# An antibody Fv against a helix and loop of a tyrosine recombinase

The binder covers the end of a helix and the loop that follows it on a tyrosine-type recombinase/integrase from Enterobacterales. This surface combines charged side chains, exposed backbone and a few nonpolar patches. All structures and outcomes here are computed, and experiments might show different effects.

Target: MGNAMVALKTAGEVKAVSAELAKNKKTNLFRCLWAMQFESALRFGDAVKLTWVQFAEGKTHLSIKQEKTGKLHKVAITPAMRFIVQARREEAADRPCFGEYIFSLSDLRSKGQPVSHNAVLTEYGKCGRRAGFQDVGSHTPRKS

Starting Fv: VH: QVQLVESGGGVVQPGGSLRLSCAASGFTLSKNQMHWVRQVPGKGLEWVAIIFRKGEDQYYADSVQGRFTISRDNSKKTLFLRMNSLRAEDTAVYYCAKLDREIMEIPYWGQGTLVTVSS VL: DIQMTQSPSTLSASVGDRVTITCRASQGINSFLAWYQQKPGKAPKLLIYKYLELLSGVPSRFSGSGSGTEFTLTITSLQPEDFATYYCQQRGLLYTFGQGTKVEIK

Predicted starting complex, target first:
């Protein structure tokens, strides 16, 4: 049984899901990952593995070797992406396991590893339903 | 300017209890990650405990887990370390320290308070 | 837990010497390694963060390097005020200090 993706047709619909994700009082990770996928147009597998070093001060582009194609993909770093990274830094720094990945829960259980695909599917699906959309999945955030 | 002043150290018998205080000024205590670090006289530094900004998450070194409690009273601008079931190896100078969020390390330290566990 | 092992434990040196202190982690750590200086009767003083970044006000004769499990602190021209004990510290999994390196006058 695959996740049937509901195409979100407007920026307003994307922002409605973002607003539901923002209600998570335990972590900003899911809202920030949603926003990063939208801003960067990266696939989930590439976005979830972004590192702090890739956003070091002075960097203007990400250089990502895409897992599926093996090709080097360059993505311009925008101010919106830097705001997302800063929000993640503030949360991750205040947790016991500060690893190399931006999108880690940074708790002892995570051991600094990226958040699991299942955790993202669960949270995106839940918040999508709260916003009135069925079957929101990890590939739903796309910048048109 | 950040200032941290520890107090409450002294001589206590094994099995006893003691509460250390750290008076904090120059920053909002509730919005900052705080630490206790100790040093046996003539020996190295040992991290002891951390309290995160919300006060809901606290972590301890294995050597003190279950015996020590870090806490704070934000209205009194004071960090605490309650030490129970004290042992001879807990004899040390105890420092409180504050994280600097820009560099993500602990550059701010008090001058320490000595705890001696002796029969 | 991540253990941090420093070498040497004690180092004798003269003013003007180049001094190198090594810190080894028991497993790979991220770039968040710090170096502290401590003089007798004083609290530790942070010198270097992110294994290579000098804190503001720290003299340029101090430098840090390393990667993975092995990190070094170098003082390129030892000064009288540099005789102290030096500690490394990791924060990738909670916090752990090395056992310290005492730099003594020869």
């Amino acid at each position: 049984m695959g996740n049937a993706m509901v195409a979100l047709k407007t920026a307003g619909e994307v922002k409605a899901v973002s607003a539901e994700l923002a209600k998570n009082k335990k972590t900003n990770l899911f809202r920030c990952l949603w926003a990063m996928q939208f801003e960067s147009a990266l696939r989930f597998g590439d976005a979830v593995k972004l590192t702090w070093v890739q956003f070091a001060e002075g960097k203007t582009h990400l250089s990502i070797k895409q897992e599926k194609t093996g090709k080097l993909h360059k993505v311009a770093i925008t101010p919106a992406m830097r705001f997302i990274v800063q929000a993640r830094r503030e949360e991750a720094a205040d947790r016991p396991c500060f690893g190399e990945y931006i999108f880690s829960l940074s708790d002892l259980r995570s051991k600094g590893q990226p958040v699991s695909h299942n955790a993202v599917l669960t949270e995106y699906g839940k918040c999508g339903r709260r916003a009135g959309f069925q079957d929101v999945g990890s590939h739903t955030p796309r910048k048109s | 300017q950040v200032q941290l002043v520890e107090s409450g150290g002294g001589v206590v018998q094994p099995g006893g209890s003691l509460r250390l205080s750290c008076a904090a000024s120059g920053f909002t205590l509730s919005k900052n990650q705080m630490h206790w670090v100790r040093q046996v006289p003539g020996k190295g530094l040992e991290w002891v405990a951390i309290i995160f900004r919300k006060g809901e998450d606290q972590y301890y070194a294995d050597s003190v887990q279950g015996r020590f409690t870090i806490s704070r009273d934000n209205s009194k601008k004071t960090l605490f370390l309650r030490m129970n079931s004290l042992r001879a190896e807990d004899t040390a100078v105890y420092y409180c320290a504050k994280l600097d969020r820009e560099i993500m390390e602990i550059p701010y330290w008090g001058q320490g308070t000595l705890v001696t566990v002796s029969s | 837990d991540i253990q941090m092992t420093q070498s040497p434990s004690t180092l004798s040196a003269s003013v003007g010497d180049r001094v190198t202190i090594t810190c080894r982690a028991s497993q790979g750590i991220n770039s968040f390694l710090a170096w502290y200086q401590q003089k007798p009767g004083k609290a530790p003083k942070l010198l270097i963060y992110k294994y290579l970044e000098l804190l503001s006000g720290v003299p340029s004769r101090f430098s840090g390097s390393g990667s993975g499990t092995e990190f070094t602190l170098t003082i390129t021209s030892l000064q009288p005020e540099d005789f102290a004990t030096y500690y490394c510290q990791q924060r990738g999994l909670l916090y752990t200090f090395g056992q310290g390196t005492k730099v003594e006058i020869k």

Binder residues carry the prefix VH or VL, and residues without a prefix belong to the target. Numbering is sequential along each chain. Initially, VH meets the helix at E90, A93 and D94 and reaches P96, while VL follows the loop from P96 to F98. Each candidate is made from the working design, the best so far, and compared with it.

## The helix end and the adjoining loop

With VL R91Y, predicted binding deteriorates. The original arginine, in CDR-L3, hydrogen-bonds to the backbone of A93 and rests against F98. Tyrosine may be unable to reproduce that arrangement, although the candidate cannot be placed reliably enough to tell.

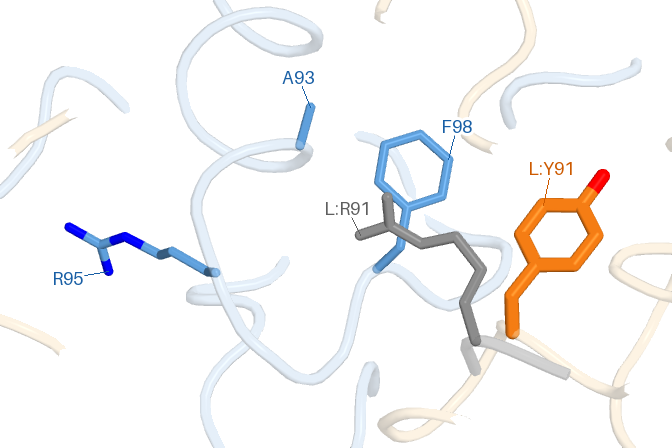
VL R91Y near A93, R95 and F98, with the old side chain gray, the new one orange and target residues blue. Each close-up shows one of several predicted models, with close polar atoms joined by dashes; only those that persist from model to model count as bonds in the text.

Modelled binding after VH F52R remains comparable. In CDR-H2, phenylalanine lies across D94, R95 and P96. Arginine forms a salt bridge with D94, and VH Q33 and VH L99 gain contacts, but it gives up P96 and brings positive charge close to R95. These effects plausibly cancel, and the phenylalanine stays.

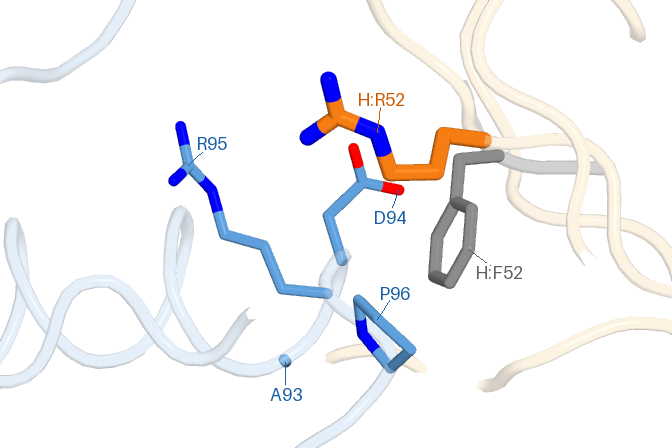
VH F52R near A93, D94, R95 and P96.

With VL R91G, the binder is predicted to hold the target less avidly. Glycine has no side chain to reach A93 or F98, and the docking becomes uncertain. The arginine's contacts seem useful in the starting surroundings.

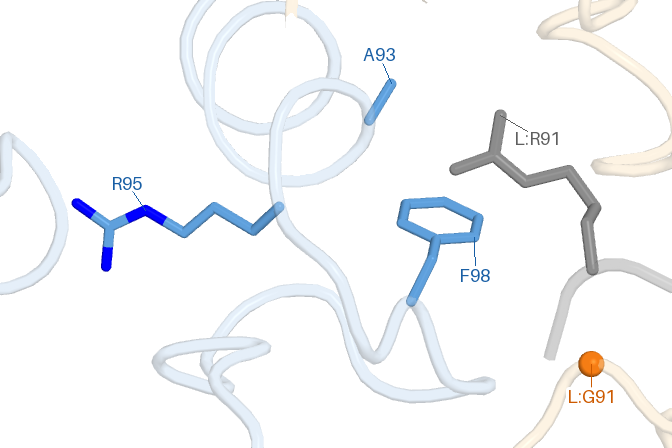
VL R91G near A93, R95 and F98.

Combining VL F32W, VL R91V and VL G92V gives a candidate that is expected to bind about the same as the working design. Tryptophan in CDR-L1 keeps the F98 contact, adds W52 and hydrogen-bonds to the G99 backbone. VL V91 only grazes F98, and VL V92 trades a backbone bond with F98 for contact with G99. VH R101 gains a salt bridge with D94, while VH Q33 and VH R53 lose hydrogen bonds. The set is not retained, but it suggests that losing VL R91 can be offset.

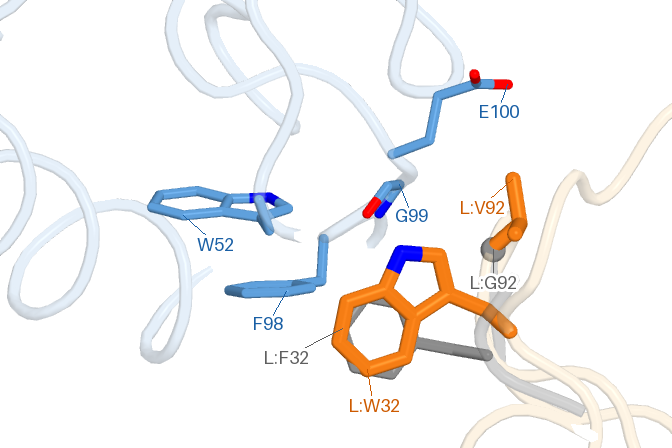
VL F32W and VL G92V near W52, F98, G99 and E100, with the old binder laid onto the new pose.

## The rim around D94 and P96

The candidate with VH R53Y, VH Y59E and VL R91K ranks lower for predicted binding. It removes the arginine paired with D94, replaces a ring lying against P96 and L108 with a charge, and alters the side chain bonded to A93. No dependable pose emerges, and any of these could be responsible.

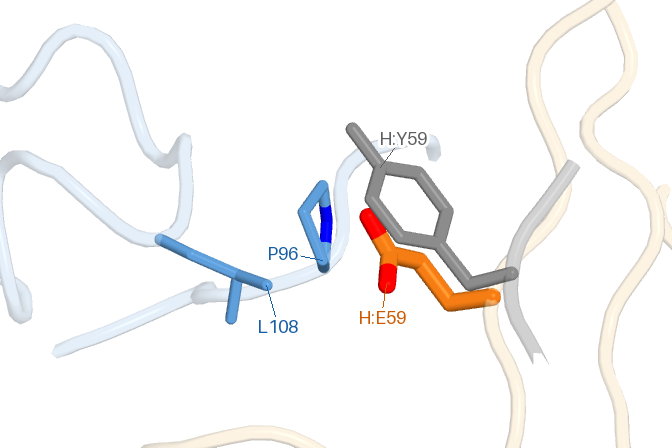
VH Y59E near P96 and L108.

Carrying VH Q33Y, VH Y59W and VL F32V, the binder is expected to attach less firmly. Larger rings replace the CDR-H1 glutamine bonded to A93 and the tyrosine beside P96, while the side chain against F98 shrinks. A poorer fit is conceivable, but the new contacts are unresolved.

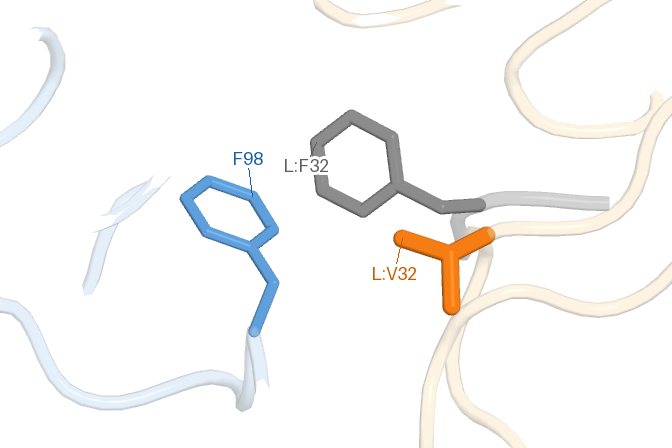
VL F32V near F98, with the variant laid onto the earlier design's pose.

For VH F52H, VH R101N and VL L94I together, computed binding declines. Histidine makes the cover over D94 to P96 more polar, asparagine shortens the CDR-H3 side chain that meets E90, and isoleucine adds branching beside a backbone bond to P96. With the placement uncertain, their effects cannot be separated.

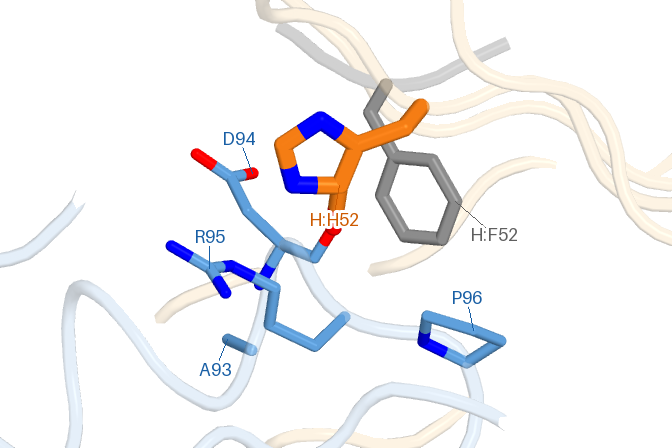
VH F52H near A93, D94, R95 and P96.

Predicted binding after VH L99R improves. This CDR-H3 leucine has no steady target contact, whereas arginine reaches D94 and forms a salt bridge. VH R53 loses its backbone hydrogen bond to D94, but the added charge pairing apparently outweighs that. The candidate becomes the working design.

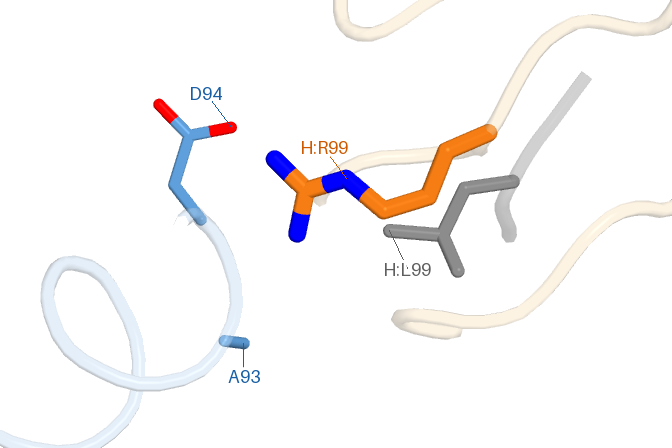
VH L99R near A93 and D94.

With VH Q33M, VL L93M and VL L94I, the binder is predicted to bind far less avidly. Methionine cannot supply the hydrogen bond that VH Q33 now makes to D94. The VL mutations reshape the leucines against C97, P96 and L108. The model finds no reliable arrangement, leaving the main cause open.

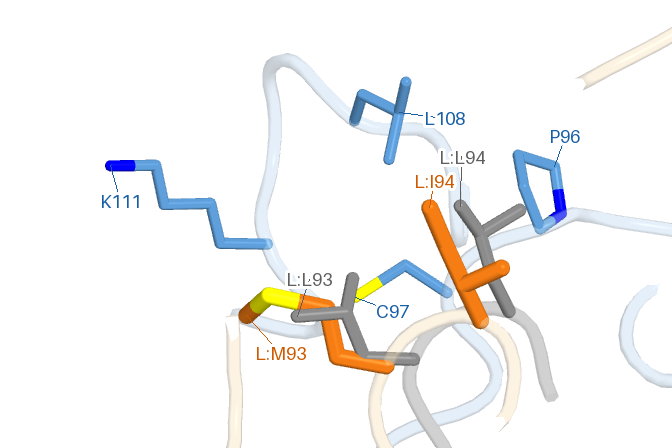
VL L93M and VL L94I near P96, C97, L108 and K111.

The combination of VH Q33N, VH F52T and VL F32N is expected to bind far worse than the working design. It shortens a hydrogen-bond partner of D94 and removes the rings that meet P96 and F98. Lost nonpolar contact is a possible cause, though the pose is too uncertain to confirm it.

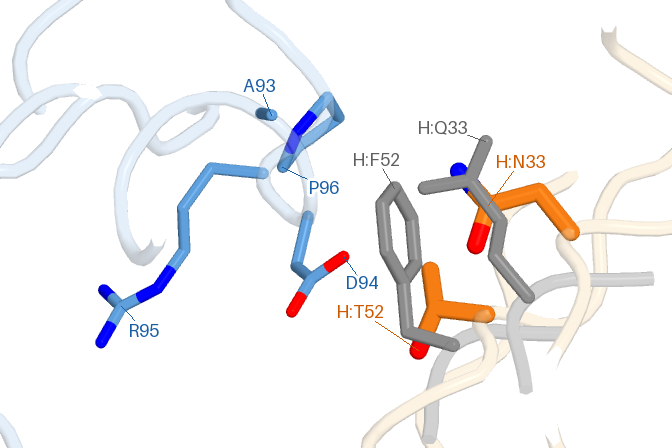
VH F52T and VH Q33N near A93, D94, R95 and P96.

## The loop at F98 to E100 and the helix beside it

The candidate with VH Q33N, VL S31I and VL G92Y ranks higher for predicted binding. Asparagine bonds to the A93 backbone in place of D94. Isoleucine gives a previously unengaged CDR-L1 position a nonpolar contact with V53. Tyrosine keeps the backbone pairing with F98, extends it to G99 and lies against that residue, whose lack of a side chain leaves room for a ring. VH K54 also meets D94, while VL L94 leaves L108. The mutations share the credit and are all carried forward.

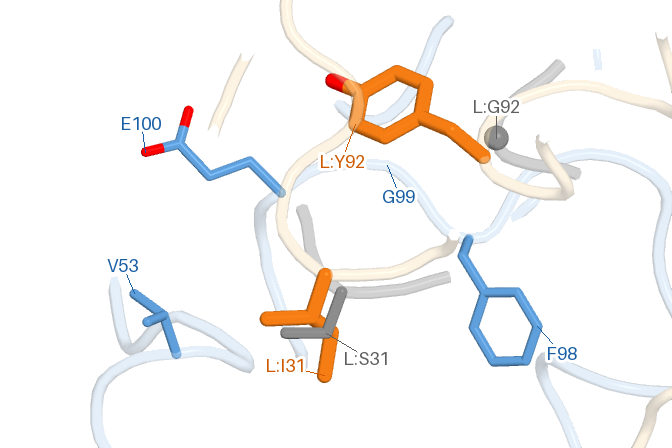
VL G92Y and VL S31I near V53, F98, G99 and E100.

Carrying VH M104L, VL N30S and VL R91N, the binder is expected to attach more firmly. Leucine covers R89, E90 and A93 as methionine does, and VL position 30 remains peripheral. VL N91 gives up the arginine's bonds to the backbone of A93, R95 and P96, so the mutated residues alone do not explain the gain. It may come from CDR-H3, where VH R99 now bonds to the A93 backbone and VH I103 and VH E105 engage R89, although VH R101 loses a salt bridge with E90. This becomes the working design.

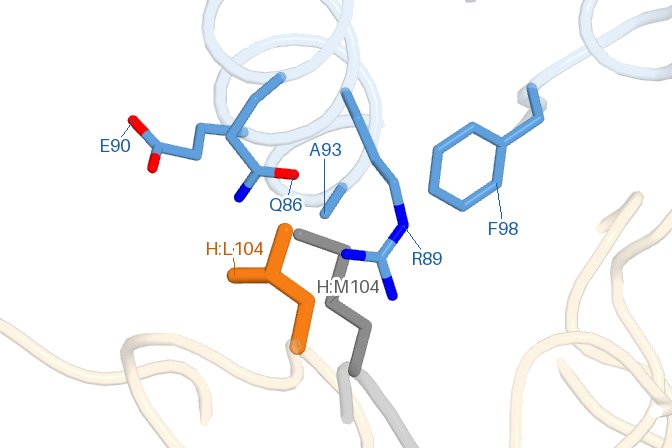
VH M104L near Q86, R89, E90, A93 and F98.

## The surface from D94 to P96

When VH F52R is made in this background, predicted binding deteriorates sharply. The ring over D94, R95 and P96 is lost, and no trustworthy pose remains. The same mutation is neutral in the starting design. One interpretation is that, with VH R99 now paired with D94, another arginine offers little and crowds positive charge near R95.

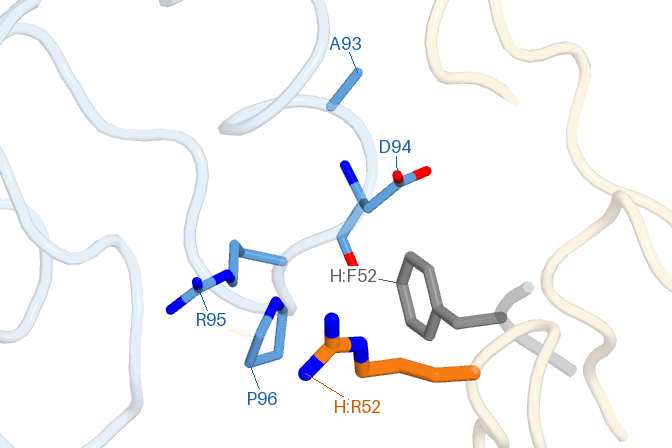
VH F52R near A93, D94, R95 and P96.

Modelled binding after VH F52L, VH R99K and VL L52K falls steeply. Leucine lacks the ring's flat face, and lysine at VH 99 keeps the charge but may not bridge A93 and D94 as arginine does. The CDR-L2 mutation puts a positive charge near E57, which could be favorable, but the complex is too uncertain to show any pairing.

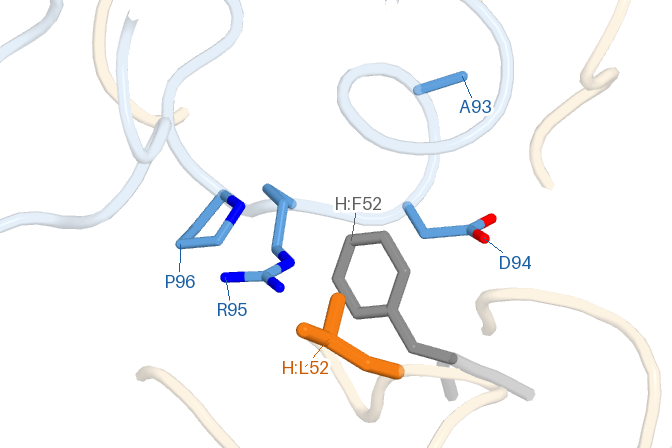
VH F52L near A93, D94, R95 and P96.

## The backbone around G99 and the flanking contacts

With VL Y92Q, the binder is expected to hold the target much less avidly. Glutamine still touches G99 but loses the backbone pairing with F98 and the hydrogen bond to the E100 backbone. VH contacts with A93 and R89 also lapse, and new contacts with F98, G99 and L108 do not make up the difference. The tyrosine appears to help seat both chains.

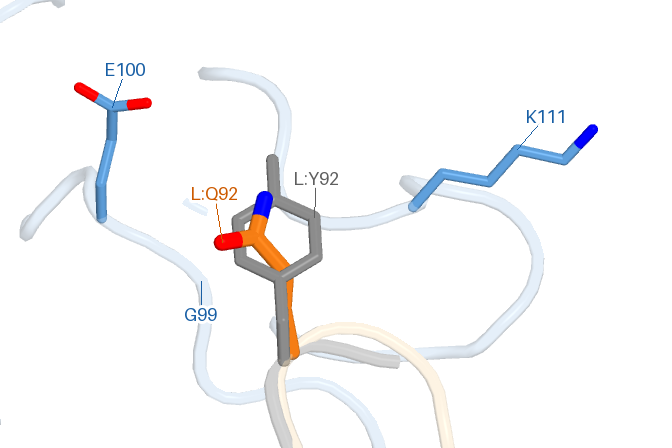
VL Y92Q near G99, E100 and K111, with the old binder laid onto the new pose.

Relative to the working design, VL F32N is predicted to bind better. The ring's contacts with W52 and F98 give way to a hydrogen bond with the G99 backbone, a good match for a small amide. VH N33 bonds to D94, and VH R101 bonds to the E90 backbone and takes over the D94 salt bridge from VH R99, while some R89 contacts fade. The mutation is kept. Like VH Q33N, it also appears in an earlier rejected set, so a poor combination need not condemn each member.

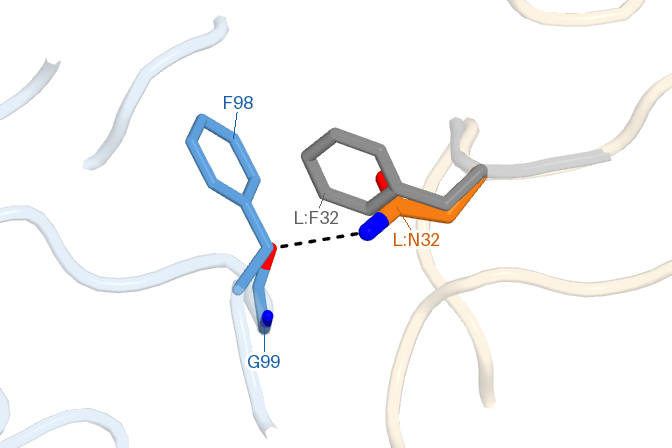
VL F32N near F98 and G99, with the old binder laid onto the new pose.

The candidate with VH R53H, VH Y59N and VL I31M ranks far lower for predicted binding. Histidine hydrogen-bonds to D94 but forfeits the salt bridge, and asparagine scarcely reaches P96 and L108. Methionine keeps V53 and adds W52. The VH R101 salt bridge and the VL N32 bond to G99 disappear as well. Weaker charge pairing and reduced nonpolar cover are likely contributors.

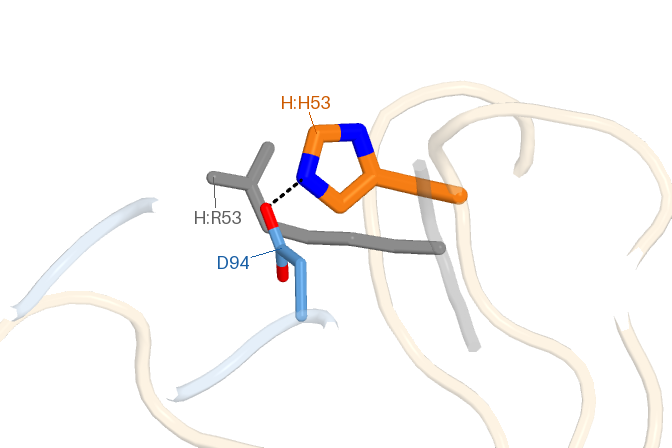
VH R53H near D94.

## What the surface asks of a binder

The best design carries VH Q33N, VH L99R and VH M104L, together with VL N30S, VL S31I, VL F32N, VL R91N and VL G92Y. Its interface is modelled with confidence, and it is predicted to bind far better than the start.

Final Fv: VH: QVQLVESGGGVVQPGGSLRLSCAASGFTLSKNNMHWVRQVPGKGLEWVAIIFRKGEDQYYADSVQGRFTISRDNSKKTLFLRMNSLRAEDTAVYYCAKRDREILEIPYWGQGTLVTVSS VL: DIQMTQSPSTLSASVGDRVTITCRASQGISINLAWYQQKPGKAPKLLIYKYLELLSGVPSRFSGSGSGTEFTLTITSLQPEDFATYYCQQNYLLYTFGQGTKVEIK

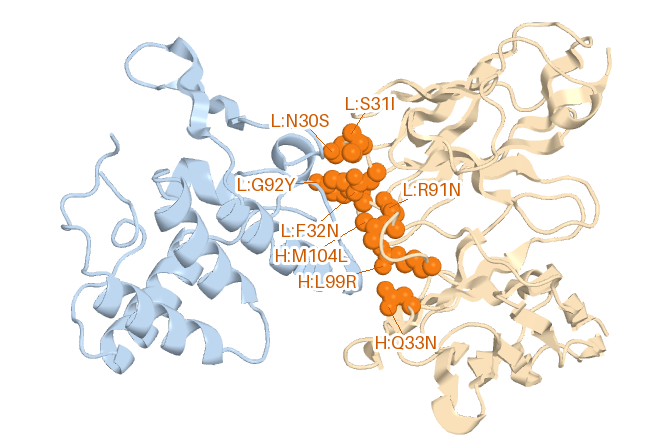
The final complex, with the target pale blue, the binder pale orange and side chains that differ from the start as orange spheres.

At the helix end, the predictions favor positive charge and hydrogen-bond donors. VH R53 and VH R101 pair with D94, VH N33 bonds to it, and VH R99 reaches the A93 backbone. Around P96 they favor aromatic rings at VH 52 and VH 59, with leucines at VL 93 and VL 94 against C97, P96 and L108, although most of this evidence comes from combined mutations.

Along F98 to E100, they favor backbone pairing supported by tyrosine at VL 92, a small amide at VL 32, and a nonpolar side chain at VL 31 against V53. They disfavor glutamine at VL 92, a further arginine at VH 52 once D94 is well supplied with partners, and replacing VL R91 without compensating contacts elsewhere.